# Binder variants against a VapC family toxin

The target is a type II toxin-antitoxin system VapC family toxin from Aurantimonadaceae.

Target sequence: MRGIDTNVLLRAALQDDPIQSRKAIAFLSKLTTKDPGYVSLSVALEFHWVLTTRYRIPRKIAASIFSRLLASETIQFAEFGTLVEAVHRMETLNADFADAVIASLGRRAGCQSSVTFDRKAANRLPEMELLE

Starting binder: RKIKPVSERTEEELEARAAAFIGFLIGKDMGFSAEAVQEYMSEWIDYLMENDKYLLEEHNKIYKKLIEKNQ

All structures and all effects on binding described here are computed rather than measured.

## Candidate 1: V6S

The binder's loop residue V6 rests against target L14, D16 and Y55. Should V6S be made, recognition of the target is predicted to deteriorate sharply.

Serine finds no lasting partner, the binder shifts, and its I3 leaves target P18. A small polar side chain probably cannot anchor the loop on this largely nonpolar patch. V6 stays.

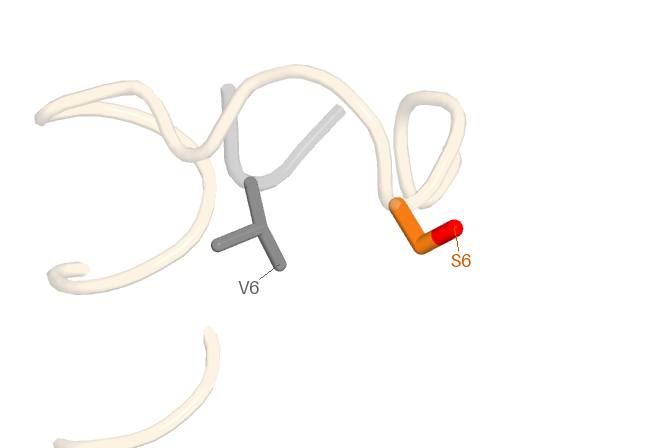
V6S with the old binder laid onto the new pose, the old side chain gray and the new orange; target residues, blue elsewhere, are too distant to appear. In every panel, a dashed line is a polar contact in that particular model; only those that persist from model to model count as bonds in the text.

## Candidate 2: E15L+L25W

In the binder's first helix, E15 touches target I61, and L25 meets target R68 and L69. Per the model, binding after E15L+L25W moves steeply downward from the starting design.

The binder cannot be placed reliably, so its new contacts are unknown. Tryptophan may be too bulky, but the two effects cannot be separated. Both mutations are dropped.

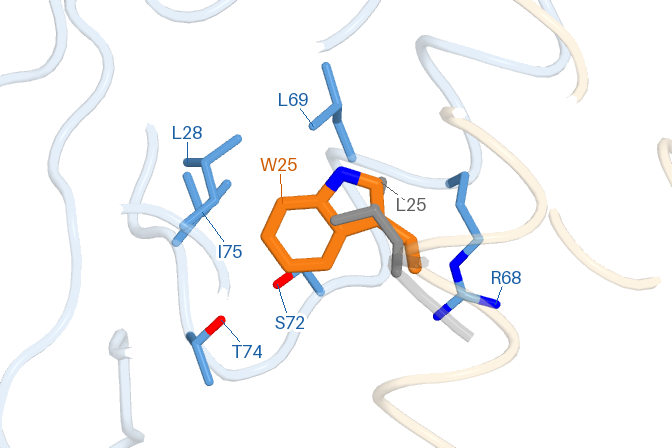
L25W amid target L28, R68, L69, S72, T74 and I75.

## Candidate 3: L14I+I22R

On the same helix, L14 contacts target I57, while I22 lies against target S64, I65 and R68. Carrying L14I+I22R, the binder is predicted to be stronger than the starting design.

I14 reaches both I57 and I61. The binder's new R22 gives up I65 but hydrogen-bonds to S64, and its D29 gains a bond to the backbone of target E73. Better nonpolar fit or the added bonds could be responsible. The pair is carried forward.

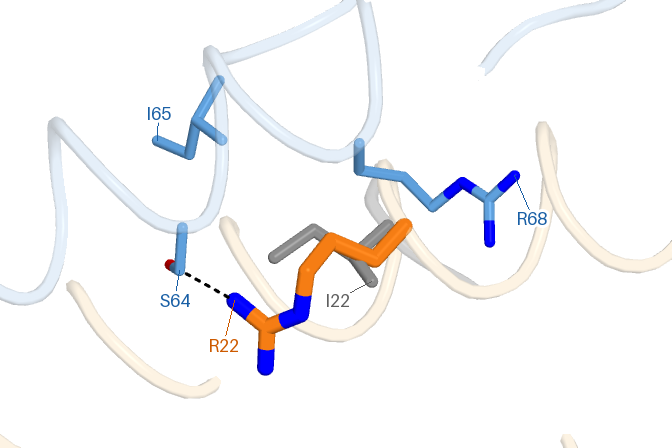
I22R beside target S64, I65 and R68.

## Candidate 4: E15Y+L25M

Binder E15 still adjoins target I61, and L25 spans target R68 and L69. The E15Y+L25M variant is expected to bind far less tightly than the best design so far.

Y15 keeps the I61 contact, but M25 loses L69, and binder D29 parts from target E73. Branched leucine may fit better than flexible methionine, although the loss of E15 could also matter. Neither mutation is kept.

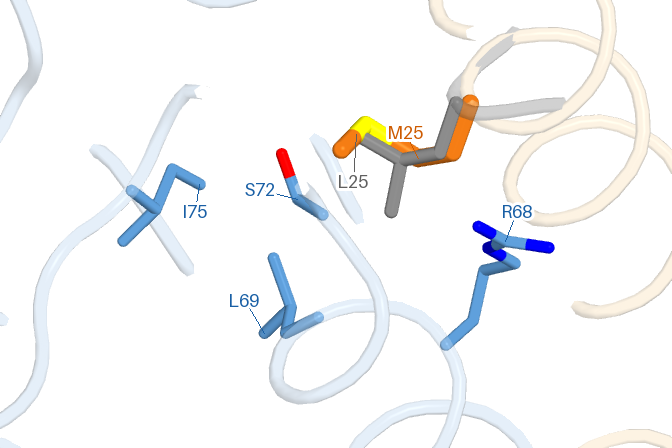
L25M beside target R68, L69, S72 and I75.

## Candidate 5: F24W

F24, in the binder's first helix, covers target I25, L28 and S29. Should F24W be made, modelled recognition will deteriorate greatly.

No dependable bound arrangement emerges. The site plausibly accommodates a phenyl ring but not the larger indole, and F24 remains.

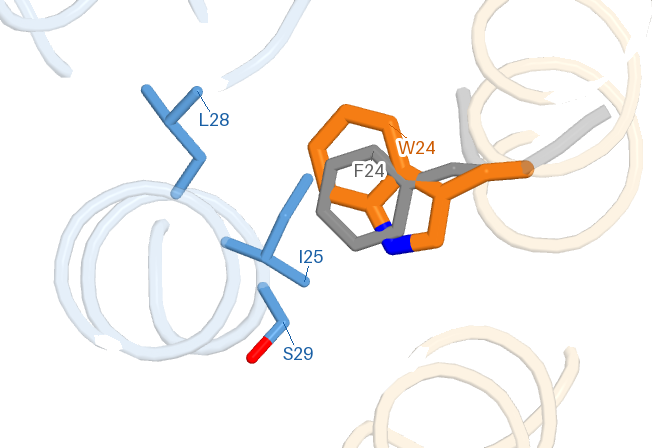
F24W with target I25, L28 and S29.

## Candidate 6: L48M

L48, in the binder's second helix, only grazes target Q15. Per the model, binding after L48M moves upward relative to the best design so far.

Methionine settles against Q15, while binder I45 loses target S21. The longer, unbranched side chain probably closes a gap that leucine leaves. L48M is carried forward.

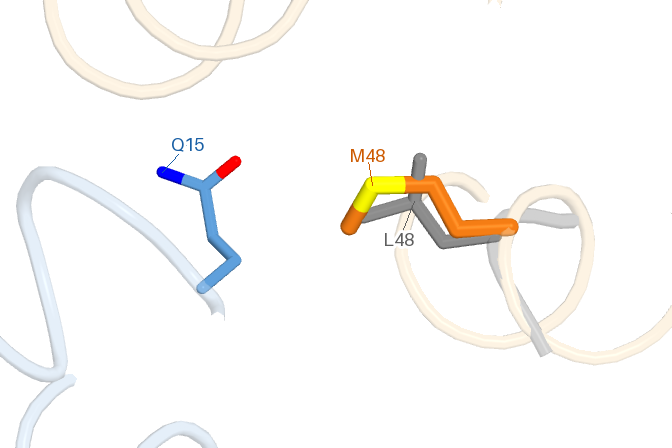
L48M next to target Q15.

## Candidate 7: V6P

The binder's loop residue V6 now touches target L14 and Y55. Carrying V6P, the binder is predicted to be much weaker than the best design so far.

Its placement becomes uncertain. Proline restricts the backbone and, like serine, may fail to reproduce the nonpolar fit of valine. V6 is retained.

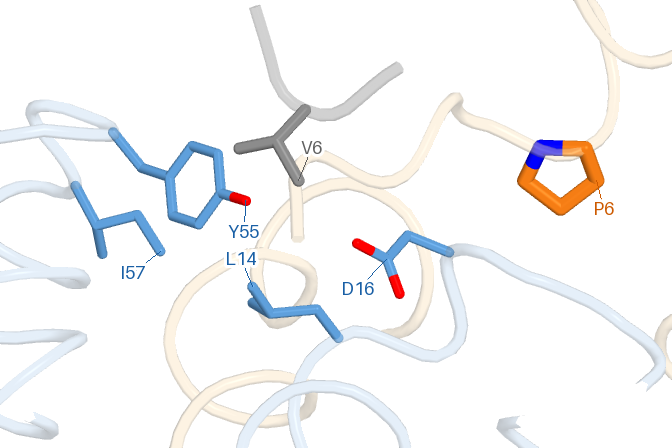
V6P laid onto the earlier design's pose, with target L14, D16, Y55 and I57.

## Candidate 8: R17T

From the first helix, binder R17 hydrogen-bonds to the backbone of target L14 and Q15, and its own backbone bonds to Q15. The R17T variant is expected to bind more tightly than the best design so far.

T17 keeps the bond made by its backbone, while binder R9 takes over those to the L14 and Q15 backbone. Binder V6 also regains target D16. The shorter side chain seemingly makes room for the loop's arginine. R17T is carried forward.

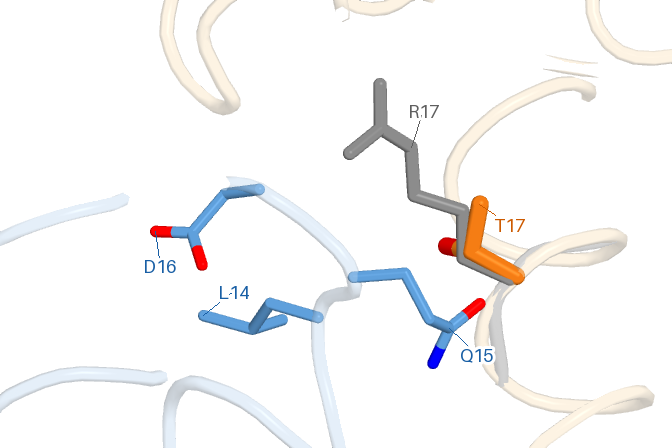
R17T beside target L14, Q15 and D16.

## Candidate 9: A18G

Binder A18 sets its methyl group against target I65. Should A18G be made, predicted recognition will continue essentially unaltered.

Glycine hardly reaches I65, but binder R22, a helical turn away, now touches it and may compensate. The design keeps A18.

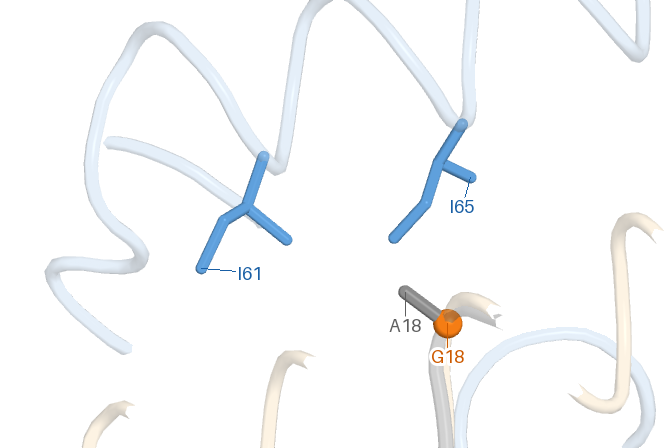
A18G near target I61 and I65.

## Candidate 10: R22A

Binder R22 hydrogen-bonds to target S64 and lies along S64 and R68. Per the model, binding after R22A moves neither up nor down appreciably.

Alanine merely brushes R68. Binder E15 gains contact with target I61, while binder L25 loses target L69. The S64 bond thus appears dispensable, which cautions against crediting it for the gain from L14I+I22R. R22A is not adopted.

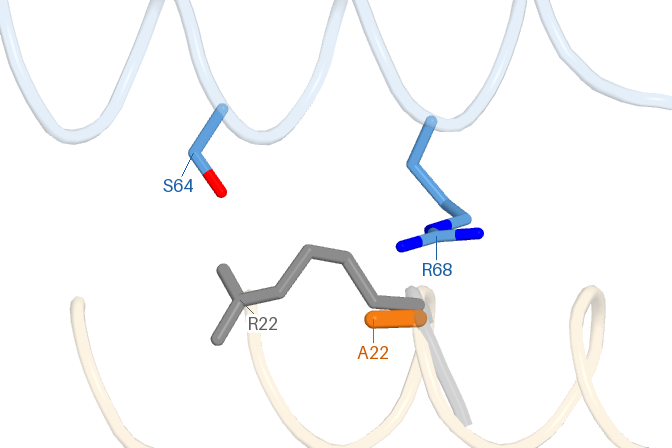
R22A facing target S64 and R68.

## Candidate 11: F21L

In the first helix, binder F21 nestles among target A12, A13, I65 and L69. Carrying F21L, the binder is predicted to be about as strong as the best design so far.

Leucine retains only A13, and the contacts do not readily explain why this costs so little. New contacts from binder E15 to target I61 and from binder T17 to target L14 may help. F21 stays.

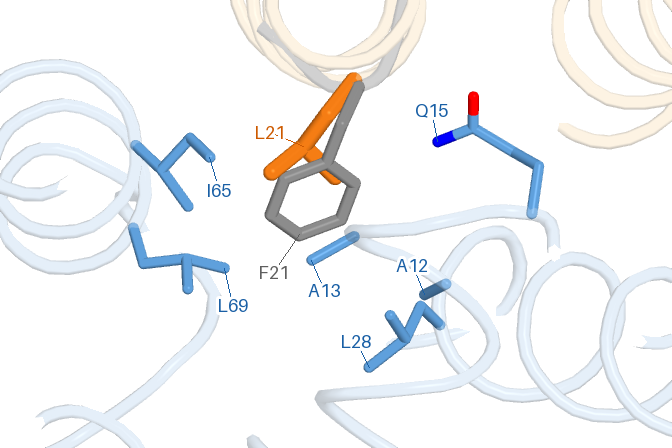
F21L among target A12, A13, Q15, L28, I65 and L69.

## Candidate 12: I45L

I45, in the binder's second helix, meets target Q15, P18, S21 and R22. Taken alone, I45L may well leave computed binding as tight as in the best design so far.

Leucine holds P18 and R22, which may suffice here. Binder T17 and W44 lose their hydrogen bonds to Q15, though T17 now leans on target L14 and Q15. The mutation is set aside.

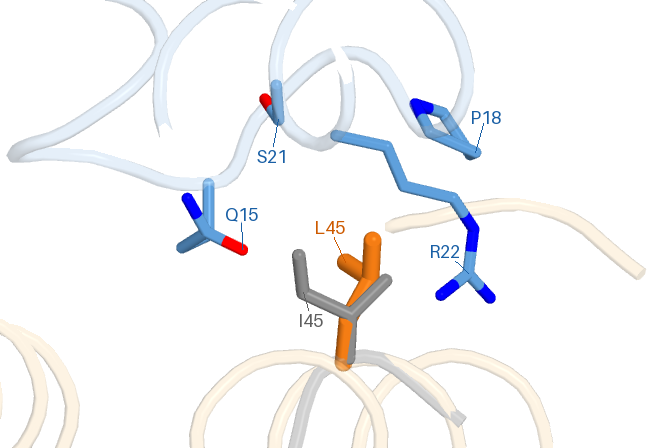
I45L with target Q15, P18, S21 and R22.

## Candidate 13: W44H

Neighboring binder residue W44 both lies against target Q15 and hydrogen-bonds to it. Should W44H be made, recognition is predicted to deteriorate.

Histidine scarcely reaches Q15, suggesting that the larger ring matters. Yet I45L loses the same W44 contacts without penalty, so they are not the whole explanation. W44 is kept.

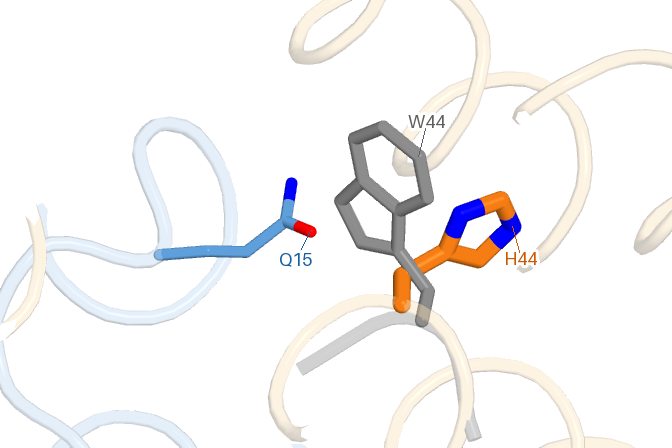
W44H next to target Q15.

## Candidate 14: I26Y

Late in the first helix, binder I26 rests on target R68. Per the model, binding after I26Y stays roughly level with the best design so far.

Tyrosine makes only glancing contact with R68, which suggests that this position contributes little. I26 remains.

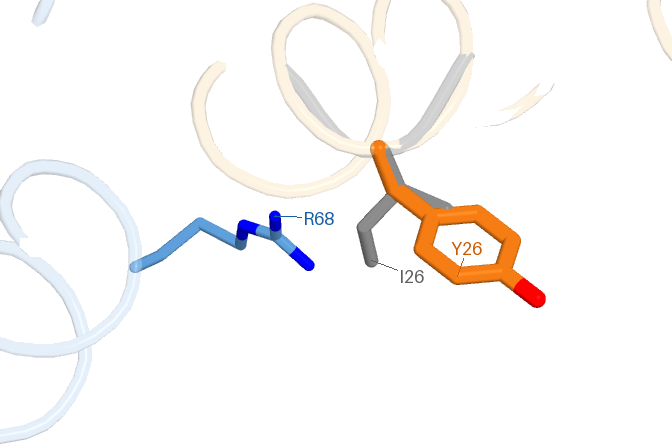
I26Y near target R68.

## Candidate 15: R9W+A34S

The binder's loop residue R9 bonds to the backbone of target L14 and Q15, and A34 in its second helix touches target S29. Carrying R9W+A34S, the binder is expected to be little different in strength from the best design so far.

W9 trades those bonds for contact with target L14 and D16, while S34 adds a hydrogen bond to S29. Binder T17 and D29 also lose hydrogen bonds. Gains and losses may cancel, and neither mutation is adopted.

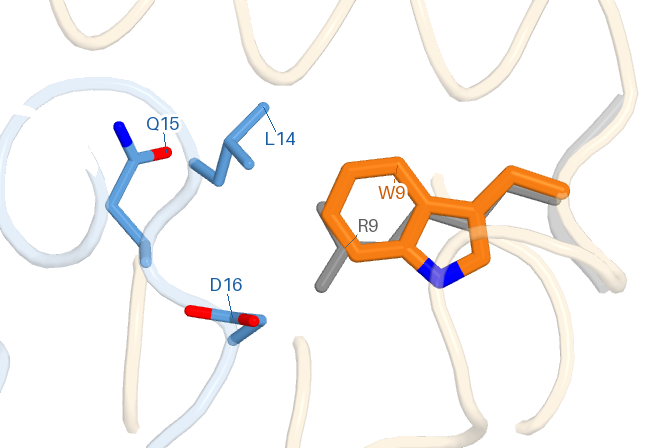
R9W beside target L14, Q15 and D16.

## Candidate 16: I45W

Binder I45 again starts out against target Q15, P18, S21 and R22. Taken alone, the I45W variant is predicted to bind about as tightly as the best design so far.

Tryptophan contacts target Q15, D17 and P18, while binder I3 loses target D16 and P18. The site seems open enough for different nonpolar shapes, with new contacts offsetting lost ones. I45 stays.

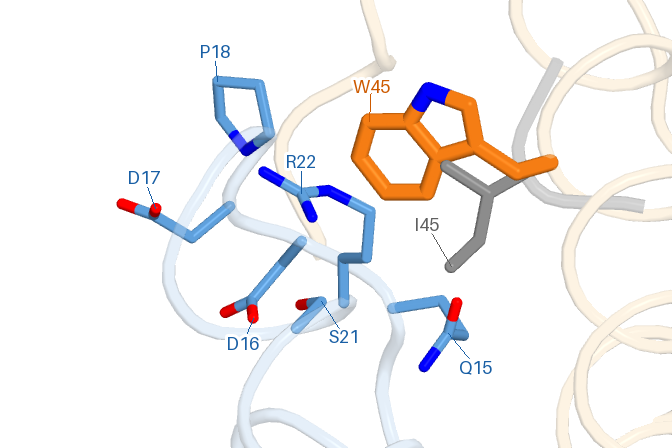
I45W among target Q15, D16, D17, P18, S21 and R22.

## The design with L14I+R17T+I22R+L48M

The best design overall is candidate 8, predicted to bind far better than the starting binder.

Final sequence: RKIKPVSERTEEEIEATAAAFRGFLIGKDMGFSAEAVQEYMSEWIDYMMENDKYLLEEHNKIYKKLIEKNQ

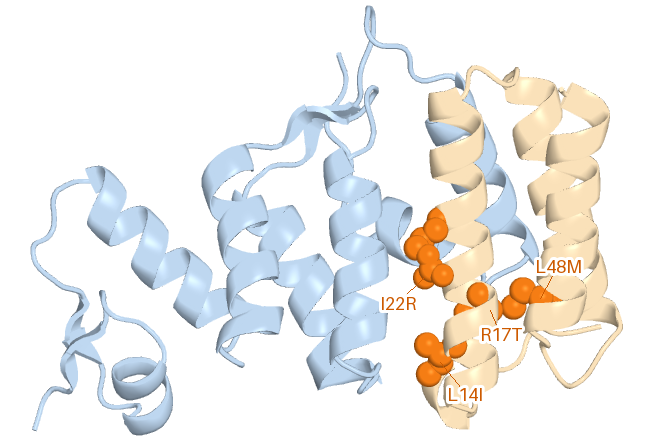
The whole final complex, with the target pale blue, the binder pale orange and side chains that differ from the start as orange spheres.

## What this target wants from a binder

The predictions favor well-sized nonpolar side chains: binder V6 against target L14 and Y55, and F24 against target I25, L28 and S29. They also favor I14 on target I57 and I61 together with binder R22, and probably L25 on target R68 and L69.

Around target Q15, they favor binder W44, the long M48 and a short T17 that appears to let R9 reach the target backbone. Polar links from binder K28 and Q38 to target S29, and from S42 and D46 to target R22, are present but untested. Binder positions 18, 21, 22, 26 and 45 tolerate the single mutations tried, as do 9 and 34 when changed together.

The predictions argue against serine or proline at binder position 6, tryptophan at 24, histidine at 44, and the pairs E15L+L25W and E15Y+L25M.